# Designing a nanobody against a DnaA N-terminal domain-containing protein

This site on a DnaA N-terminal domain-containing protein posed a mixed chemical problem: a binder had to cover nonpolar side chains on a helix and adjoining loop while accommodating the acidic groups around them. All structures and binding effects here were computed, and only experiments could confirm them.

Target sequence: MPLDLPTLRSQWNQVLDHLERTDRVTWIAFFDARLAALDGTTLTLDFSDSRKFGAPHEYSAVRDRQIQSLVAAIFSITGEMLEVVEK

Starting nanobody: DVQLQASGGGSVQAGGSLRLSCVASQNNKIFILMGWYRQVPGSQRERVALIHDDTTRYAGSVEGRFTISRDNAKNSIYLQMNNLKPEDSAVYYCRALSKRSYWGQGTQVTVSS

The predicted pose of the binder on its target:
Amino acid sequence: MPLDLPTLRSQWNQVLDHLERTDRVTWIAFFDARLAALDGTTLTLDFSDSRKFGAPHEYSAVRDRQIQSLVAAIFSITGEMLEVVEK
Amino acid sequence: DVQLQASGGGSVQAGGSLRLSCVASQNNKIFILMGWYRQVPGSQRERVALIHDDTTRYAGSVEGRFTISRDNAKNSIYLQMNNLKPEDSAVYYCRALSKRSYWGQGTQVTVSS
């Protein structure tokens, strides 16, 4: 029974709360993301609202580490291993 | 590129045990999460056991019978499968995640009643 997007949305605040406790810098990077799609084990995040307000979107090695922390938080709450991509 | 080599499958009678191994081809790559999935023909792959650091999660149907472990020095994971049942028969795939997922080729487990 694979995780679906409505279920992940219902747990997302718990994911963000876990992330805030364990990696506050990463929480700042992702708290305003929209959950755009969940296809199999690939979660797509949308940051269009952040770009409207001029916030820089980071695509560096720092961003890769932040995604790793997010993936660990998702696993802690949902028990699922998801890849995360950003649009 | 990274290849995952799964092994340890085979045929056993119900109640028996098997130990699966999965070794990554590049032992200097750090994976956030590793784990085991299984698939019966005609079905989707289902989660069996996942591990991050010392935190483990199991499918309810295998909890108490299967144990996942990890050896970071060998970049390997293992699945100890005890008290096997015919419904555990499947191809078992290992998975490792860094930035993207890598999947092994699978190893067949067949449990006879």

Numbering runs sequentially along each chain, without an antibody scheme. All mutations were in the nanobody.

## Design 1: Lys99

Lysine 99 in CDR3, which formed a salt bridge with target Asp64, was mutated to serine. The result was a poorer predicted binder than the start. It could not be placed reliably, so loss of the charge pair was only a plausible cause.

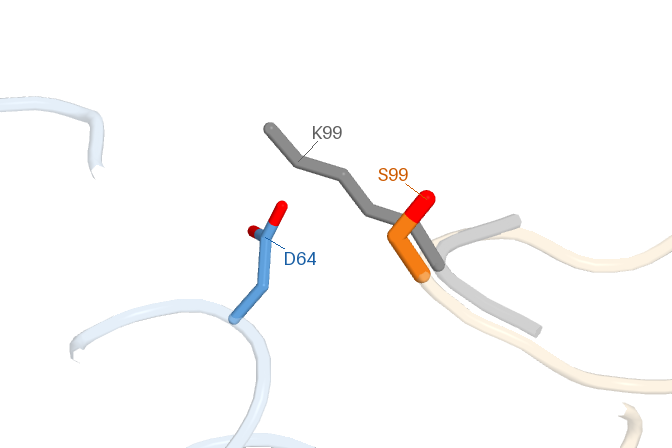
Lysine 99 (gray) to serine (orange), with target Asp64 (blue). Throughout, dashed lines are the polar contacts of just the one model drawn; the text goes by what most predictions agree on, which may be fewer bonds.

## Design 2: Leu33 and Ser101

This design combined leucine 33 to tyrosine in CDR1 with serine 101 to glutamate in CDR3. The leucine had rested against target Phe75 and Met81, and the serine had hydrogen-bonded to target Glu83. It was a far poorer predicted binder than the start. Its position was uncertain, but crowding or repulsion between glutamates may have contributed.

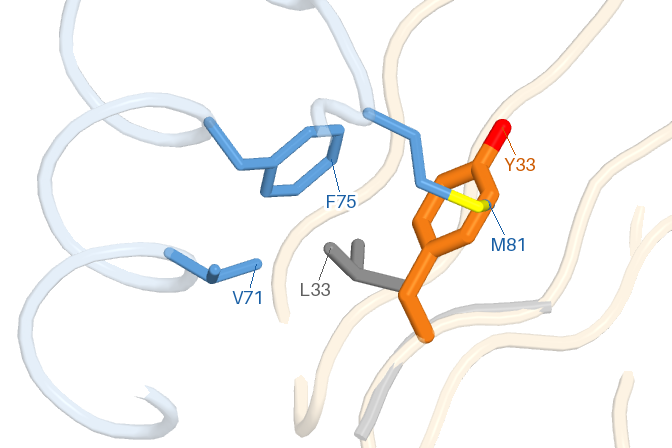
Leucine 33 to tyrosine, overlaid on the earlier pose, with target Val71, Phe75 and Met81.

## Design 3: Lys99

Mutating lysine 99 to tyrosine replaced the partner of target Asp64 with an aromatic residue. This made a poorer predicted binder than the start. No dependable complex emerged, though tyrosine, like serine, cannot form a salt bridge.

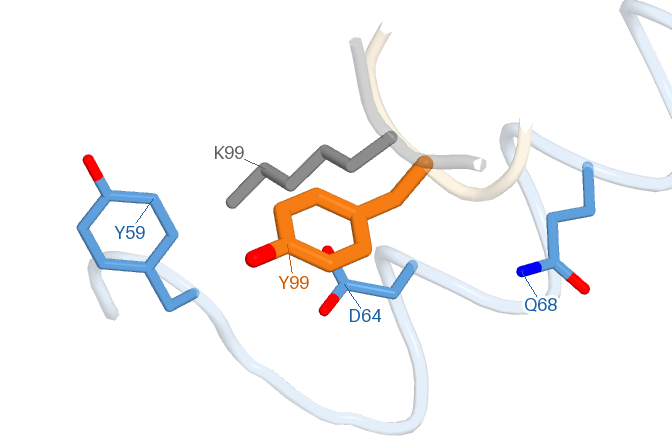
Lysine 99 to tyrosine, with target Tyr59, Asp64 and Gln68.

## Design 4: Gly35 and His52

Glycine 35 in CDR1, which grazed target Met81, was mutated to valine, and histidine 52 in CDR2, which lay against target Phe75, to tryptophan. Compared with the start, this was a much poorer predicted binder. The geometry was unresolved, and either larger side chain may have lacked room.

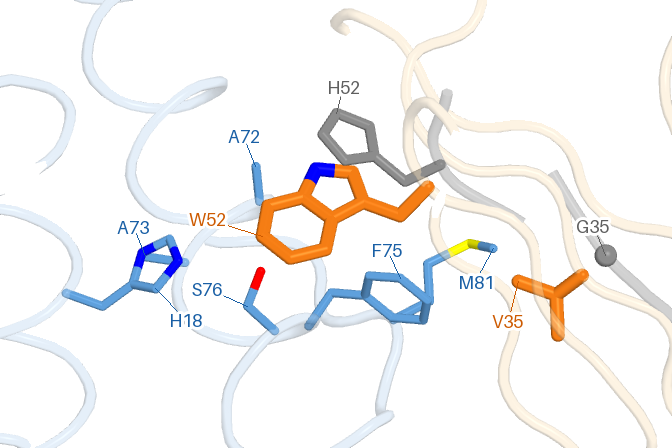
Histidine 52 to tryptophan and glycine 35 to valine, overlaid on the earlier pose, with target Ala72, Phe75 and Met81.

## Design 5: Arg57

Arginine 57 in CDR2 was mutated to asparagine. It had touched target Phe75 and Gly79 and hydrogen-bonded to the target's Ser76 backbone. A far better predicted binder resulted, becoming the best design so far.

Asn57 kept the packing without the hydrogen bond. Elsewhere, binder Leu97 reached target Val71, while binder Arg47 and Ser101 lost hydrogen bonds to target Gly79 and Glu83, respectively. The shorter side chain may have let the nanobody settle more favorably against the helix.

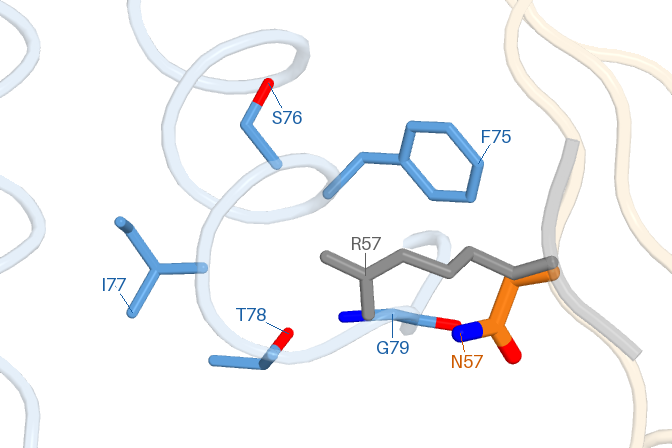
Arginine 57 to asparagine, with target Phe75, Ser76 and Gly79.

## Design 6: Lys99

With Asn57 carried forward, lysine 99, still paired with target Asp64, was mutated to serine. This was a poorer predicted binder than design 5. Serine touched and hydrogen-bonded to Asp64, but that neutral contact apparently did not make up for the salt bridge.

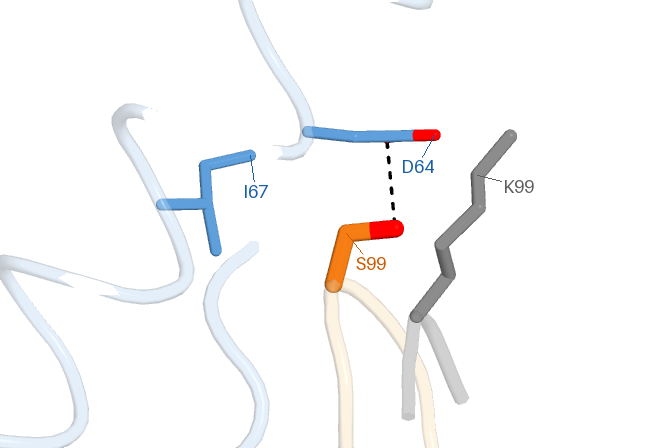
Lysine 99 to serine, with target Asp64 and Ile67.

## Design 7: Arg95 and Leu97

In CDR3, arginine 95 was mutated to valine and leucine 97 to arginine. Arg95 had hydrogen-bonded to target Thr41 and the Met81 backbone, while Leu97 had covered target Val71, Met81 and Glu83. The pair gave a far poorer predicted binder than design 5. No trustworthy pose was found. Lost hydrogen bonds or a charge on nonpolar surface could have been responsible.

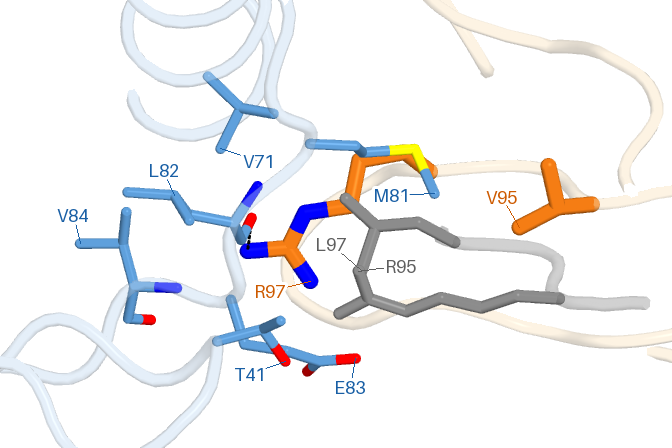
Leucine 97 to arginine and arginine 95 to valine, with target Thr41, Val71, Met81 and Glu83.

## Design 8: Leu33

Leucine 33, in contact with target Phe75 and Met81, was mutated to valine. Relative to design 5, it was a poorer predicted binder. Valine touched the same residues, so the contacts did not explain the decline, though it may have filled the space less fully.

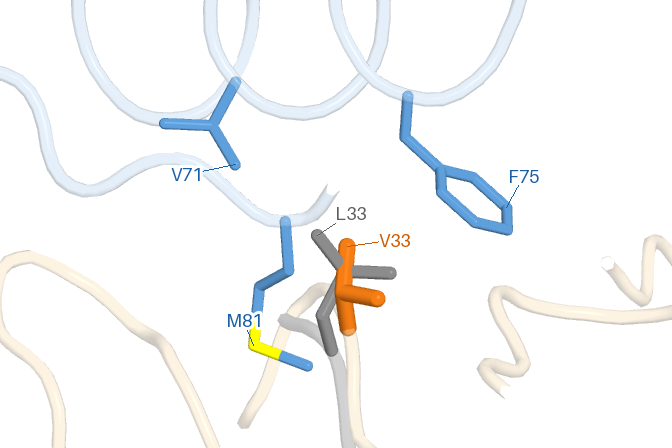
Leucine 33 to valine, with target Val71, Phe75 and Met81.

## Design 9: Leu33 and Leu50

Leucine 33 to valine was paired with leucine 50 to asparagine in CDR2. Both leucines had met target Phe75 and Met81, and Leu50 also target Glu80. This proved a much poorer predicted binder than design 5, with no reliable placement. Because valine alone had cost less, a polar residue at 50 probably added to the damage.

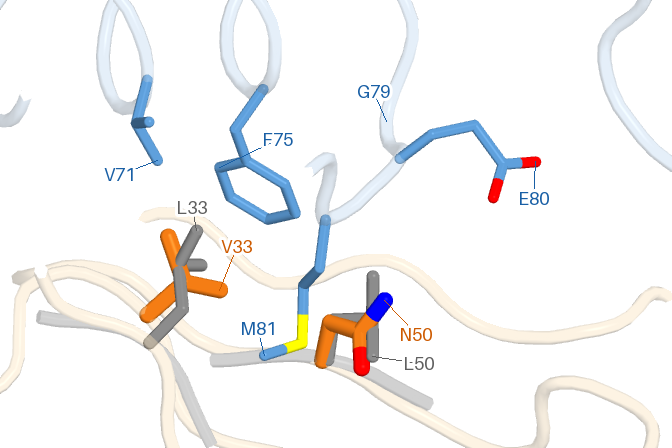
Leucine 50 to asparagine and leucine 33 to valine, with target Phe75, Glu80 and Met81.

## Design 10: Ile30 and Leu33

In CDR1, isoleucine 30, which had no consistent target contact, was mutated to threonine, and leucine 33, against target Phe75 and Met81, to isoleucine. This better predicted binder replaced design 5 as the best design so far. Thr30 still lacked a steady partner, while Ile33 kept both contacts and added target Val71. Different branching may have improved the fit, although the two mutations were not separated.

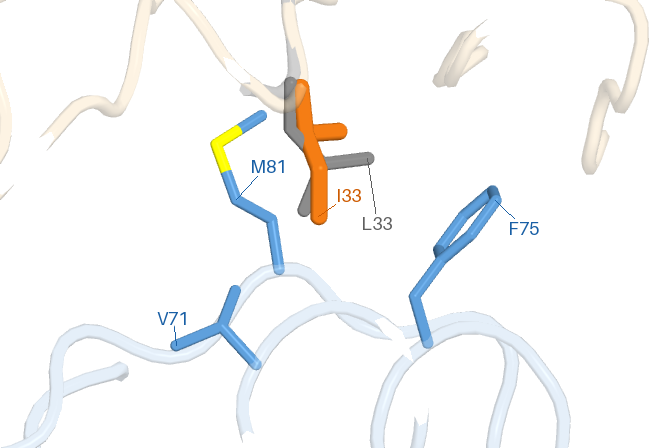
Leucine 33 to isoleucine, with target Val71, Phe75 and Met81.

## Design 11: Leu97 and Ser101

Leucine 97, spanning target Val71, Met81 and Glu83, and serine 101, now only brushing Glu83, were each mutated to alanine. The outcome was a far poorer predicted binder than design 10. Ala101 touched Glu83, but Ala97 retained only Met81, suggesting that lost nonpolar coverage mattered.

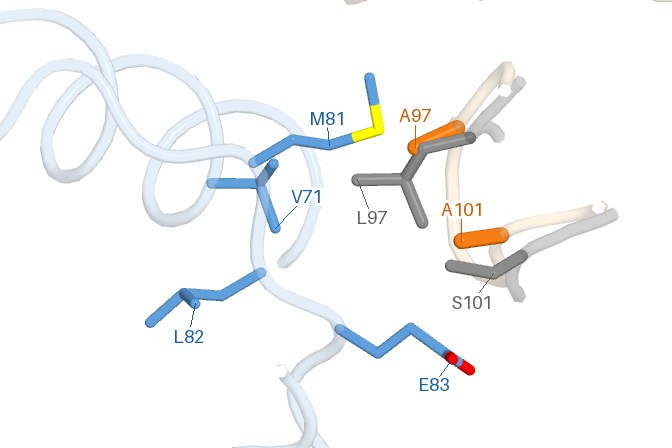
Leucine 97 and serine 101 to alanine, with target Val71, Met81 and Glu83.

## Design 12: Asn57 and Leu97

Asparagine 57, beside target Phe75 and Gly79, was mutated to proline, and leucine 97, over target Val71, Met81 and Glu83, to alanine. Together they made a much poorer predicted binder than design 10. The complex was too uncertain to distinguish backbone strain from lost packing.

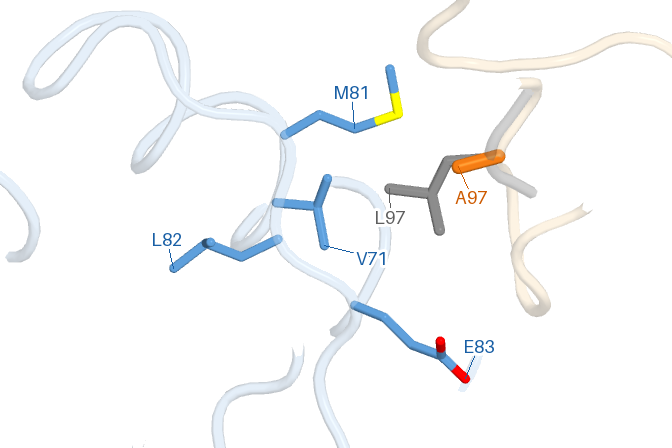
Leucine 97 to alanine, overlaid on the earlier pose, with target Val71, Met81 and Glu83.

## Design 13: Leu97 and Ser101

Leucine 97 to valine came with serine 101 to glycine. The leucine had contacted target Val71, Met81 and Glu83, and the serine had skimmed Glu83. Against design 10, this was a far poorer predicted binder. The Gly101 backbone hydrogen-bonded to Glu83, but Val97 reached only Met81. Like alanine, valine was probably too short.

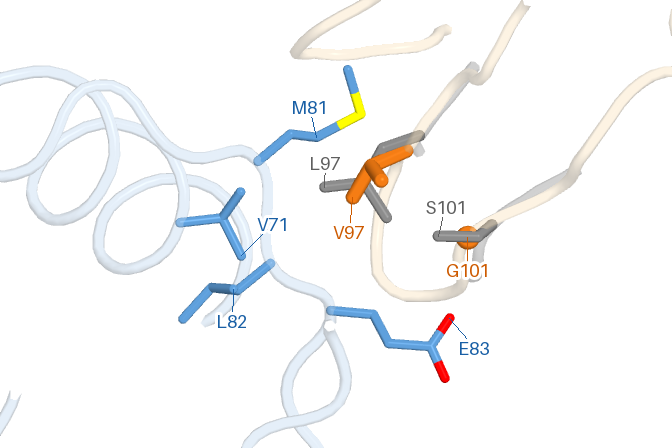
Leucine 97 to valine and serine 101 to glycine, with target Val71, Met81 and Glu83.

## Design 14: Ile32

Isoleucine 32 in CDR1, which leaned on target Gln68, was mutated to aspartate. That produced a much poorer predicted binder than design 10. The Gln68 contact persisted, leaving the cause unclear, though partly burying a carboxylate near an acidic surface could be costly.

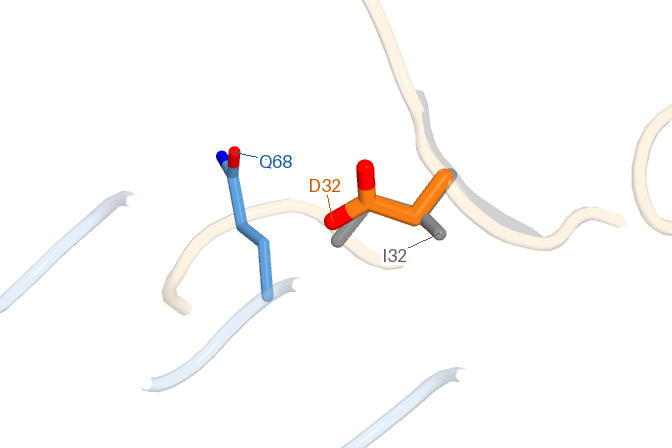
Isoleucine 32 to aspartate, with target Gln68.

## Design 15: Ile33 and Asn57

Isoleucine 33 to leucine and asparagine 57 to arginine restored two starting residues. The isoleucine had touched target Val71, Phe75 and Met81, and the asparagine target Phe75 and Gly79. The reversal was a far poorer predicted binder than design 10. Hydrogen bonds to the target backbone at Ser76 and Gly79 returned, but binder residues 33 and 97 both lost Val71, suggesting that this packing outweighed those bonds.

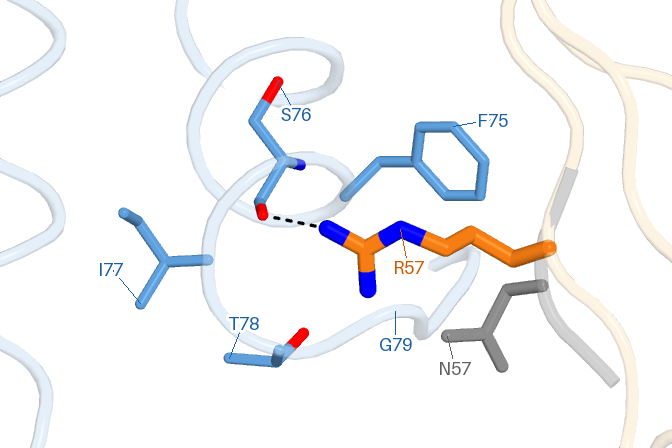
Asparagine 57 to arginine, with target Phe75, Ser76 and Gly79.

## Design 16: Asn57

Asparagine 57, next to target Phe75 and Gly79, was mutated to proline on its own. It yielded a much poorer predicted binder than design 10, without a credible pose. Proline restricts the backbone and lacks an amide hydrogen, so it may have distorted CDR2.

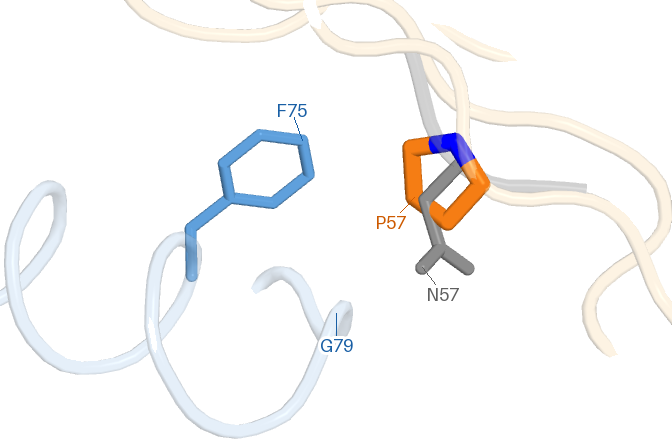
Asparagine 57 to proline, with target Phe75 and Gly79.

## Design 17: Gly35 and Arg95

Glycine 35, in marginal contact with target Met81, was mutated to arginine, and arginine 95, hydrogen-bonded to target Thr41 and Met81, to lysine. This was a far poorer predicted binder than design 10. Its arrangement remained uncertain. Arg35 may have crowded the interface, or lysine may have failed to reproduce the guanidinium group's bonds.

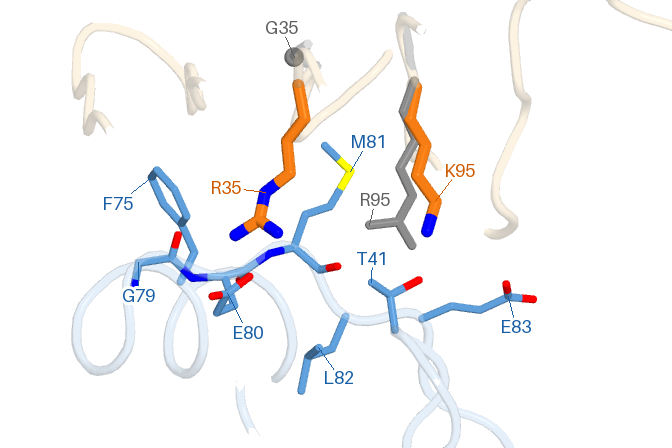
Arginine 95 to lysine and glycine 35 to arginine, overlaid on the earlier pose, with target Thr41, Glu80 and Met81.

## Design 18: Ile32 and Lys99

Isoleucine 32, against target Gln68, was mutated to valine, and lysine 99, salt-bridged to target Asp64, to serine. The combination was a better predicted binder than design 10 and was kept.

Val32 touched target Gln68, Val71 and Ala72, and Ser99 met target Asp64 and Ile67. Binder Ser101 gained packing and a backbone hydrogen bond with target Glu83, while binder Arg95 lost its packing against target Thr41. Since Ser99 alone had twice been unfavorable, Val32 may have allowed a closer fit that compensated for the salt bridge, but it was never tested alone.

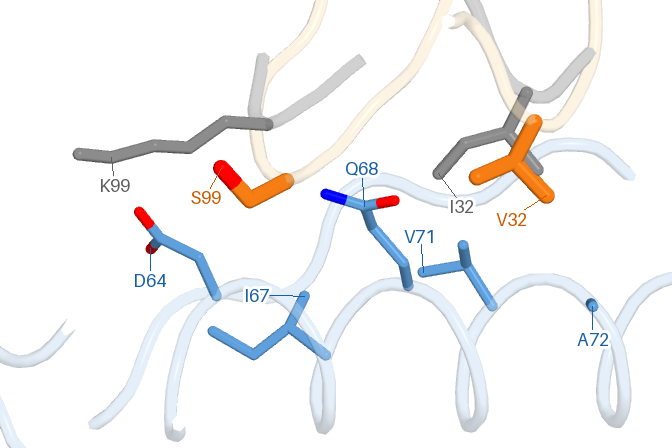
Lysine 99 to serine and isoleucine 32 to valine, with target Asp64, Ile67, Gln68, Val71 and Ala72.

## What the predictions favored

Design 18 was the best overall and a far better predicted binder than the start, carrying Thr30, Val32, Ile33, Asn57 and Ser99 in a confidently modelled complex.

Final nanobody: DVQLQASGGGSVQAGGSLRLSCVASQNNKTFVIMGWYRQVPGSQRERVALIHDDTTNYAGSVEGRFTISRDNAKNSIYLQMNNLKPEDSAVYYCRALSSRSYWGQGTQVTVSS

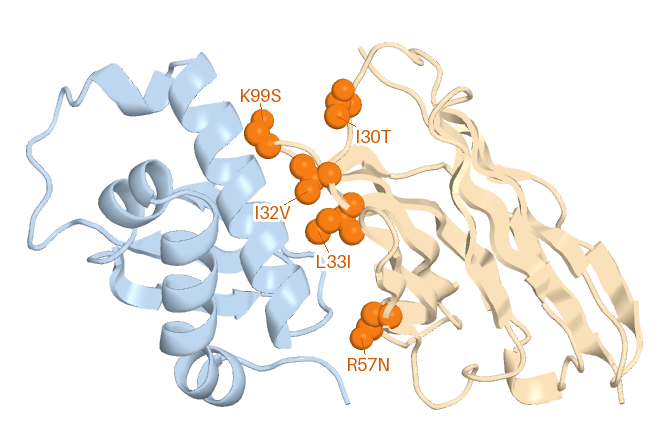
The final complex, with the target pale blue, the nanobody pale orange and the mutated side chains as orange spheres.

The predictions favored aliphatic coverage of target Val71, Phe75 and Met81, shared among binder Val32, Ile33, Leu50 and Leu97, with binder His52 and Thr55 also against Phe75. Around this core, binder Arg95 hydrogen-bonded to target Thr41 and Met81, and framework Arg47 paired with target Glu80. Position 57 did best with a compact asparagine, while serine displaced lysine at 99 only alongside Val32.

The changes to avoid were aspartate at 32, valine at 33, arginine or proline at 57, and tyrosine at 99. Paired mutations also argued, less directly, against shortening or charging Leu97, making Leu50 polar, replacing Arg95, or adding bulk at 33, 35 and 52.